A tryptophan near the C-terminus stands out on this target, a peptidase A2 domain-containing protein from Dreissena polymorpha.

Target sequence: MFRVEVKLNGLVIQAVVDTAAEVTLVSDRVIAQLSAKVPVLEQVLMKTAGRGLQMNGSIVGPVTIQLGDMVFKERVYVAPIEDYMLLGLDFLKKTWSCY

Starting minibinder, 94 residues: SKEELERLRKENEKDKKAMKEAIKEVFKENGVENVDEAKEKAEKIVKKIKKKLRELARKKGLSPKMRFFVEIIASSDNSESVLKFIAFILELEQ

Predicted structure:
């Protein structure tokens, strides 16, 4: 697994880069650790890959994601995942197209 | 500053072109014309792409952003998802 350090609203976390994840996910526990509350924009039902299970999540934001010298303001999906953050294909495509 | 952003854009475009050319060279060497044909031999083609891109990164000293993408591609265990990202990369040219 490729892991990268990011700052999410200033909080330093390890993110897993996952080309198989269609969307970027942030752990609900990480969102709870942020010093300022992030607006919840929408409640969503998400399917987990390869299991047929569904989980409740939300779309929150905007949040600031800093990866190296790149800074993004994004809406992100929040779910009770085990990792701190999964950087998915949506983010990778945007990062590739940026600049 | 606006000047810094323009410099970064030009550097990234040059490196993007080099990455795309490296990927297309692997396709040509393996007798495929596009990503759809590559899917039939995904693991073989992606392995060769990883090798070519790592060589590119070592030889040219790619920008930090482009090195990040080389590492993402090279570190993935999922050849199908890599080809999906490659399709996105190449479709921006078509």
């Amino acid at each position: 697994m490729f892991r990268v350090e990011v700052k999410l609203n200033g909080l330093v976390i390890q993110a897993v880069v996952d080309t198989a994840a269609e969307v970027t996910l942030v752990s609900d526990r990480v969102i709870a650790q942020l010093s300022a509350k992030v607006p919840v924009l929408e409640q969503v039902l998400m399917k987990t890959a390869g299991r047929g299970l569904q989980m409740n999540g939300s779309i929150v934001g905007p949040v600031t994601i800093q990866l190296g010298d790149m800074v993004f303001k994004e809406r992100v999906y929040v779910a009770p995942i085990e990792d701190y953050m999964l950087l998915g294909l949506d983010f990778l495509k945007k990062t590739w197209s940026c600049y | 500053s606006k000047e810094e952003l323009e410099r970064l854009r030009k550097e990234n475009e040059k490196d993007k072109k080099a990455m795309k050319e490296a990927i297309k060279e692997v396709f040509k060497e393996n007798g495929v014309e596009n990503v759809d044909e590559a899917k039939e031999k995904a693991e073989k083609i992606v392995k060769k792409i990883k090798k070519k891109l790592r060589e590119l990164a070592r030889k040219k000293g790619l920008s930090p952003k482009m090195r990040f993408f080389v590492e993402i591609i090279a570190s993935s265990d999922n050849s199908e998802s890599v080809l999906k990202f490659i399709a996105f990369i190449l479709e921006l040219e078509q």

Binder helices 1, 4 and 5 surround that tryptophan, W96. All structures and binding effects here are computed, not measured. Each variant is made from the incumbent, the best design so far.

## Variant 1

Problem: Binder P64 (helix 4) has no steady target contact, and binder L92 (helix 5) grazes target W96 and S97. Do P64K and L92Q leave binding better or worse than at the start?

Solution: Better, as predicted here, and both mutations carry forward. K64 forms a salt bridge with target D69, while Q92 stays peripheral. The bridge may explain the gain, though neither mutation is tested alone.

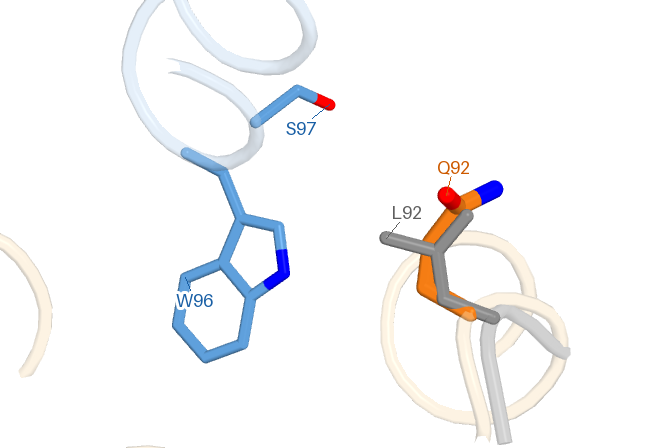
L92Q beside target W96 and S97, with the old side chain gray, the new one orange and target residues blue. Each close-up shows one of several predicted models, with close polar atoms joined by dashes; the description keeps to bonds found in a majority of the models.

## Variant 2

Problem: Binder F69 (helix 4) rests against target T95 and W96, and binder loop residue D77 brushes target M1. Do F69R and D77L strengthen binding?

Solution: No, predicted binding weakens greatly, and the incumbent stays. The binder cannot be placed reliably. Burying arginine's charge in a hydrophobic patch is a plausible cause, but D77L may contribute.

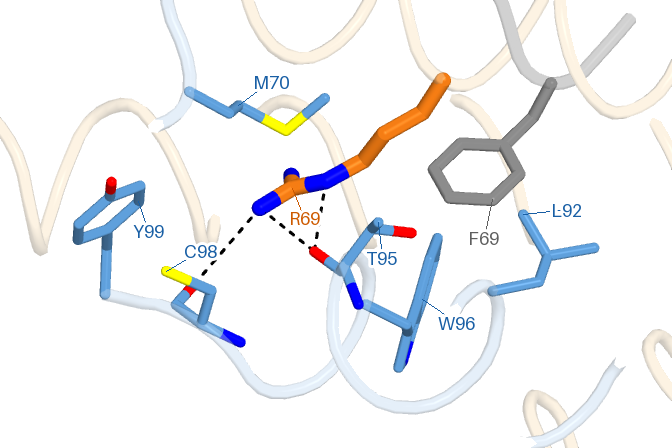
F69R near target L92, T95 and W96.

## Variant 3

Problem: Binder K16 (helix 1) touches target W96 and hydrogen-bonds to its backbone. Binder F85 (helix 5) covers target L89, L92 and W96. With K16Y and F85M, does binding go down?

Solution: Yes, modelled binding drops. Y16 loses the hydrogen bond, and M85 reaches only target L92. Both mutations probably loosen the hold on W96.

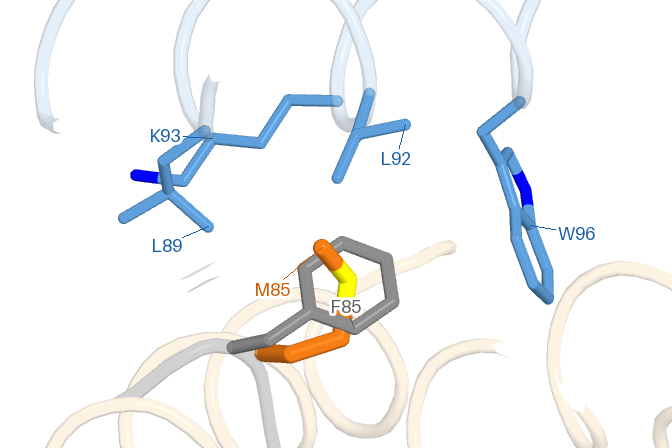
F85M near target L89, L92, K93 and W96.

## Variant 4

Problem: Binder M66 (helix 4) and I89 (helix 5) both press against target W96. Is binding better or worse with M66W and I89F?

Solution: Far worse, by prediction. Both larger side chains still touch W96, but binder K16 and M19 lose it, hydrogen bond included. The added bulk seems to crowd out helix 1.

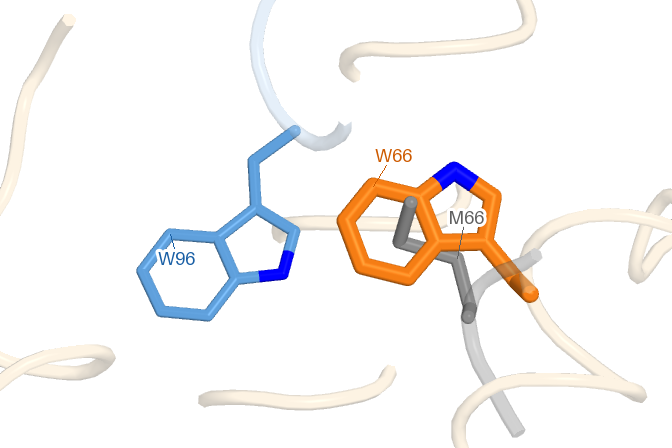
M66W beside target W96.

## Variant 5

Problem: Binder K64 forms a salt bridge with target D69. Does K64R bring stronger binding?

Solution: No, computed binding roughly matches the incumbent's, so lysine stays. Arginine makes the same bridge, suggesting that either positive side chain serves.

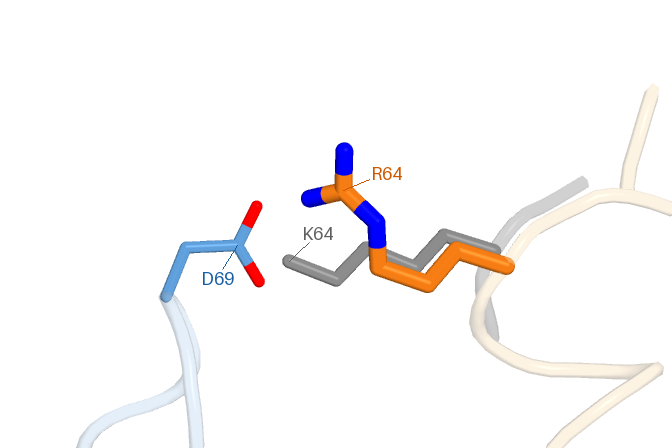
K64R beside target D69.

## Variant 6

Problem: Binder I72 (helix 4) sits against target F2, V17 and L92. Does binding fall with I72Y?

Solution: Yes, it is expected to fall. Tyrosine keeps those contacts and reaches target T19, but binder S76 and S81 lose their hydrogen bonds to T19. The large ring apparently displaces these polar partners.

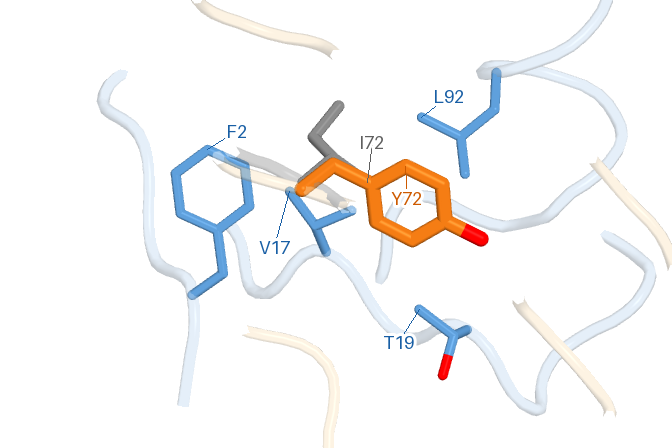
I72Y among target F2, V17, T19 and L92.

## Variant 7

Problem: Binder K84 (helix 5) makes a salt bridge with target E22 and leans on target L89. Does K84R leave binding better or worse?

Solution: Neither; predicted binding is about equal, and lysine stays. Arginine keeps the bridge but loses the L89 contact, so charge is probably what matters most here.

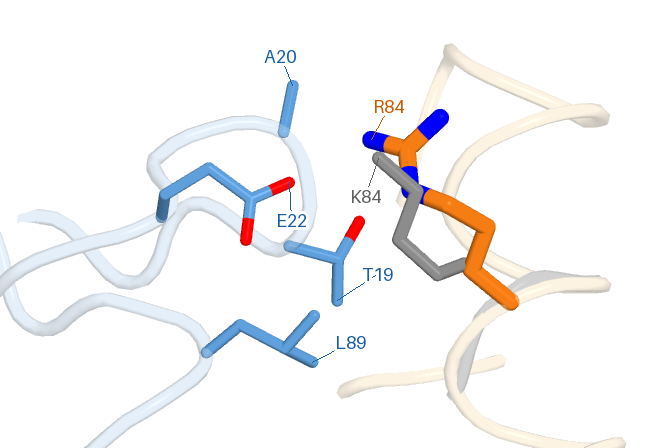
K84R near target E22 and L89.

## Variant 8

Problem: Binder K16 lies against target W96 and hydrogen-bonds to its backbone. Does K16Q give stronger binding than the incumbent's?

Solution: Yes, stronger binding is predicted, and K16Q carries forward. Glutamine keeps both interactions, and binder F68 gains contact with target L92. A neutral amide may supply the hydrogen bond without the cost of pulling a charge out of water.

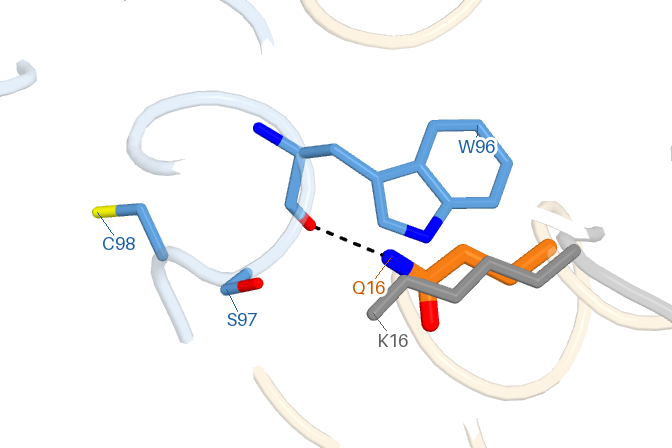
K16Q beside target W96, S97 and C98.

## Variant 9

Problem: Binder loop residue S76 hydrogen-bonds to target T19, which binder V82 (helix 5) only skims. If S76K and V82T are introduced, does binding go down?

Solution: Yes, computed binding drops sharply. K76 trades the hydrogen bond for a salt bridge with target D18, while T82 remains marginal. The bridge may be a poor substitute, or the more polar T82 may unsettle the binder's own packing.

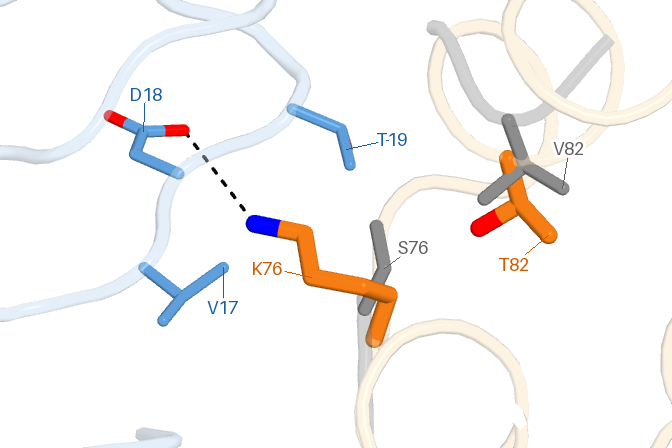
S76K and V82T near target V17, D18 and T19.

## Variant 10

Problem: Binder S76 hydrogen-bonds to target T19, and binder I89 contacts target W96. With S76W and I89F, does the variant bind the target better or worse than the incumbent does?

Solution: Much worse in the prediction, which yields no dependable bound arrangement. Both mutations add bulk, and S76W removes a hydroxyl, so crowding and a lost hydrogen bond are plausible causes that the contacts cannot confirm.

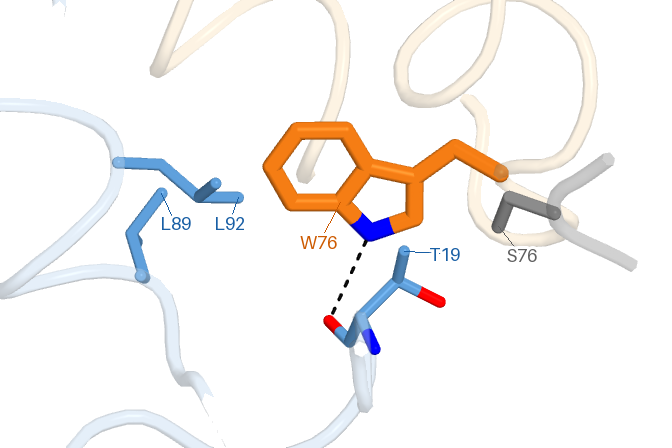
S76W near target T19, L89 and L92.

## Variant 11

Problem: Binder F85 lies across target L89, L92 and W96. Does F85E strengthen binding?

Solution: No, modelled binding weakens greatly. Glutamate leaves those residues and touches target T19 instead. A new salt bridge from binder E93 to target K93 does not compensate, probably because a charged side chain cannot replace the ring's hydrophobic cover.

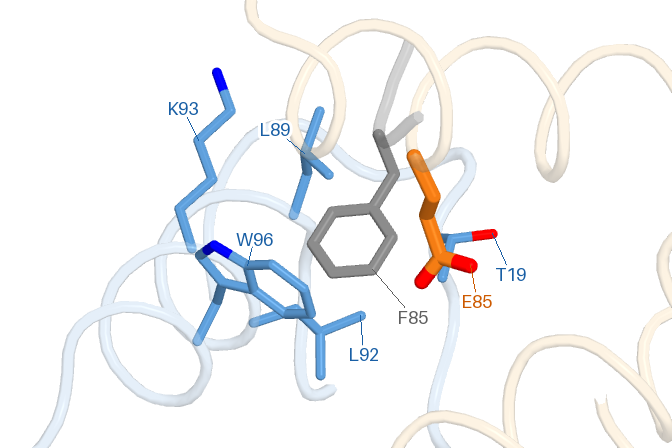
F85E near target T19, L89, L92 and W96.

## Variant 12

Problem: Binder L5 (helix 1) hardly reaches target Y99, while binder F69 rests on target T95 and W96. Does binding decline with L5E and F69L?

Solution: No, predicted binding rises, and both mutations join the incumbent. E5 stays peripheral, L69 keeps both contacts, and binder K20 now reaches W96. Leucine may fit more comfortably while staying hydrophobic, and glutamate may suit an exposed position, but their effects cannot be separated.

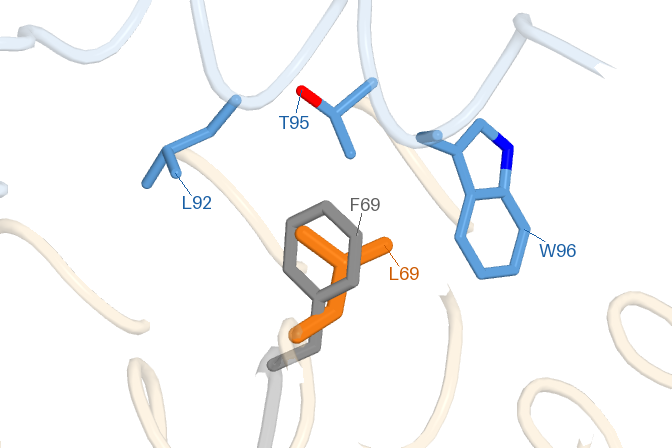
F69L beside target L92, T95 and W96.

## Variant 13

Problem: Binder F85 now spans target L89, L92, K93 and W96, and binder I89 also meets W96. Is binding better or worse after F85V and I89M?

Solution: Far worse, as computed. M89 retains W96, but V85 only grazes the two leucines, and binder S81 loses its hydrogen bond to target T19. Valine looks too small for this surface, although I89M may share the blame.

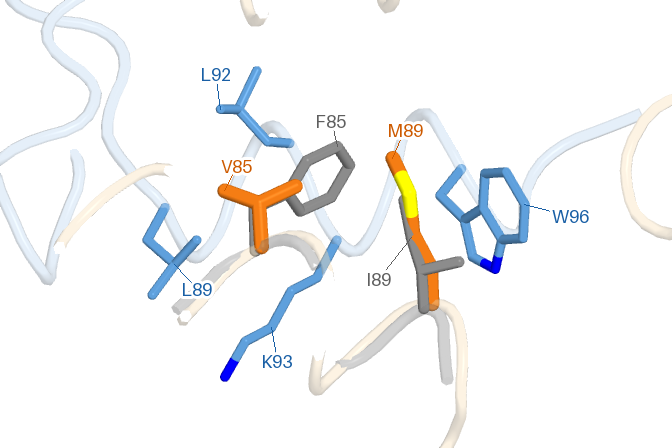
F85V and I89M near target L89, L92, K93 and W96.

## Variant 14

Problem: Binder Q16 touches target W96 and hydrogen-bonds to its backbone. Binder F88 (helix 5) covers target K93 and W96. Do Q16N and F88V bring stronger binding?

Solution: No, binding is expected to weaken. N16 loses the hydrogen bond, V88 contacts target L89 and K93 but not W96, and binder K65 loses its bond to the target T95 backbone. Both new side chains may be too short.

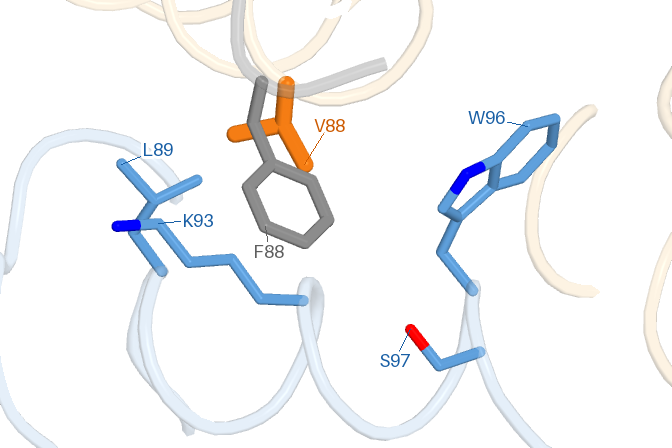
F88V near target L89, K93 and W96.

## Variant 15

Problem: Binder I72 contacts target F2, V17 and L92. Does I72A lower binding?

Solution: No, modelled binding goes up, and I72A is kept. Alanine retains F2 and L92, while binder F68 gains target V17, F91 and L92. A small side chain probably lets F68 settle closer, consistent with the setback from bulky tyrosine at position 72.

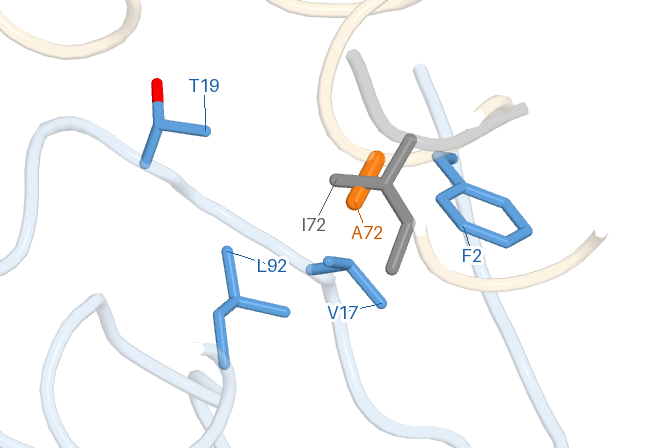
I72A among target F2, V17, T19 and L92.

## Variant 16

Problem: Binder N12 (helix 1) lightly brushes target C98 and Y99. Does N12S leave binding better or worse?

Solution: Neither; predicted binding is about level, and the incumbent stays. Serine only skims target W96, C98 and Y99. Binder L8 and K65 gain contacts without evident benefit, suggesting that this edge position matters little.

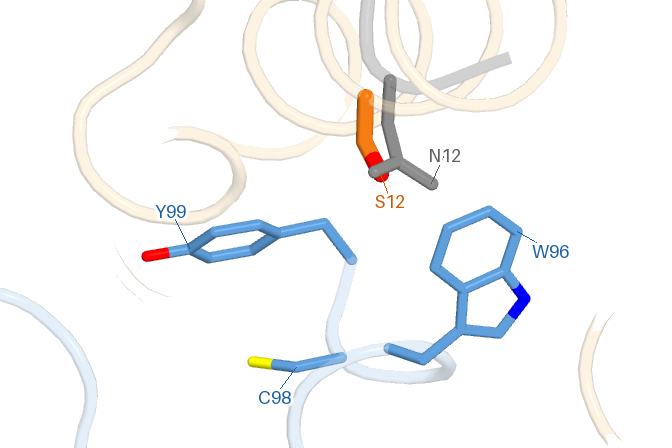
N12S near target W96, C98 and Y99.

## What the target wants

The best design is variant 15, carrying L5E, K16Q, P64K, F69L, I72A and L92Q. It is predicted to bind far better than the start, with a confidently modelled interface.

Final sequence: SKEEEERLRKENEKDQKAMKEAIKEVFKENGVENVDEAKEKAEKIVKKIKKKLRELARKKGLSKKMRFLVEAIASSDNSESVLKFIAFILEQEQ

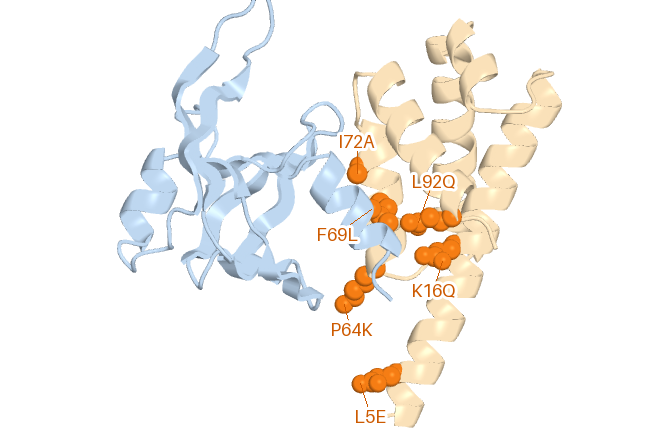
The final complex, with the target pale blue, the binder pale orange and the side chains that differ from the start as orange spheres.

The predictions favor a hydrophobic enclosure for target W96, built from binder M19, M66, L69, F85, F88 and I89, with glutamine at 16 reaching its backbone. They also favor a small residue at binder 72, alongside an aromatic F68 spreading over target F2, V17, F91 and L92.

Around this core, the favored design hydrogen-bonds to target T19 through binder S76 and S81, and to the backbone of target T95 and C98 through binder K65. Lysine or arginine at binder 64 and 84 suits target D69 and E22, respectively.

The predictions disfavor glutamate at binder 85 and tyrosine at 72. Paired mutations also argue, less directly, against charge at 69, smaller side chains at 16, 85 and 88, and extra bulk at 66, 76 and 89.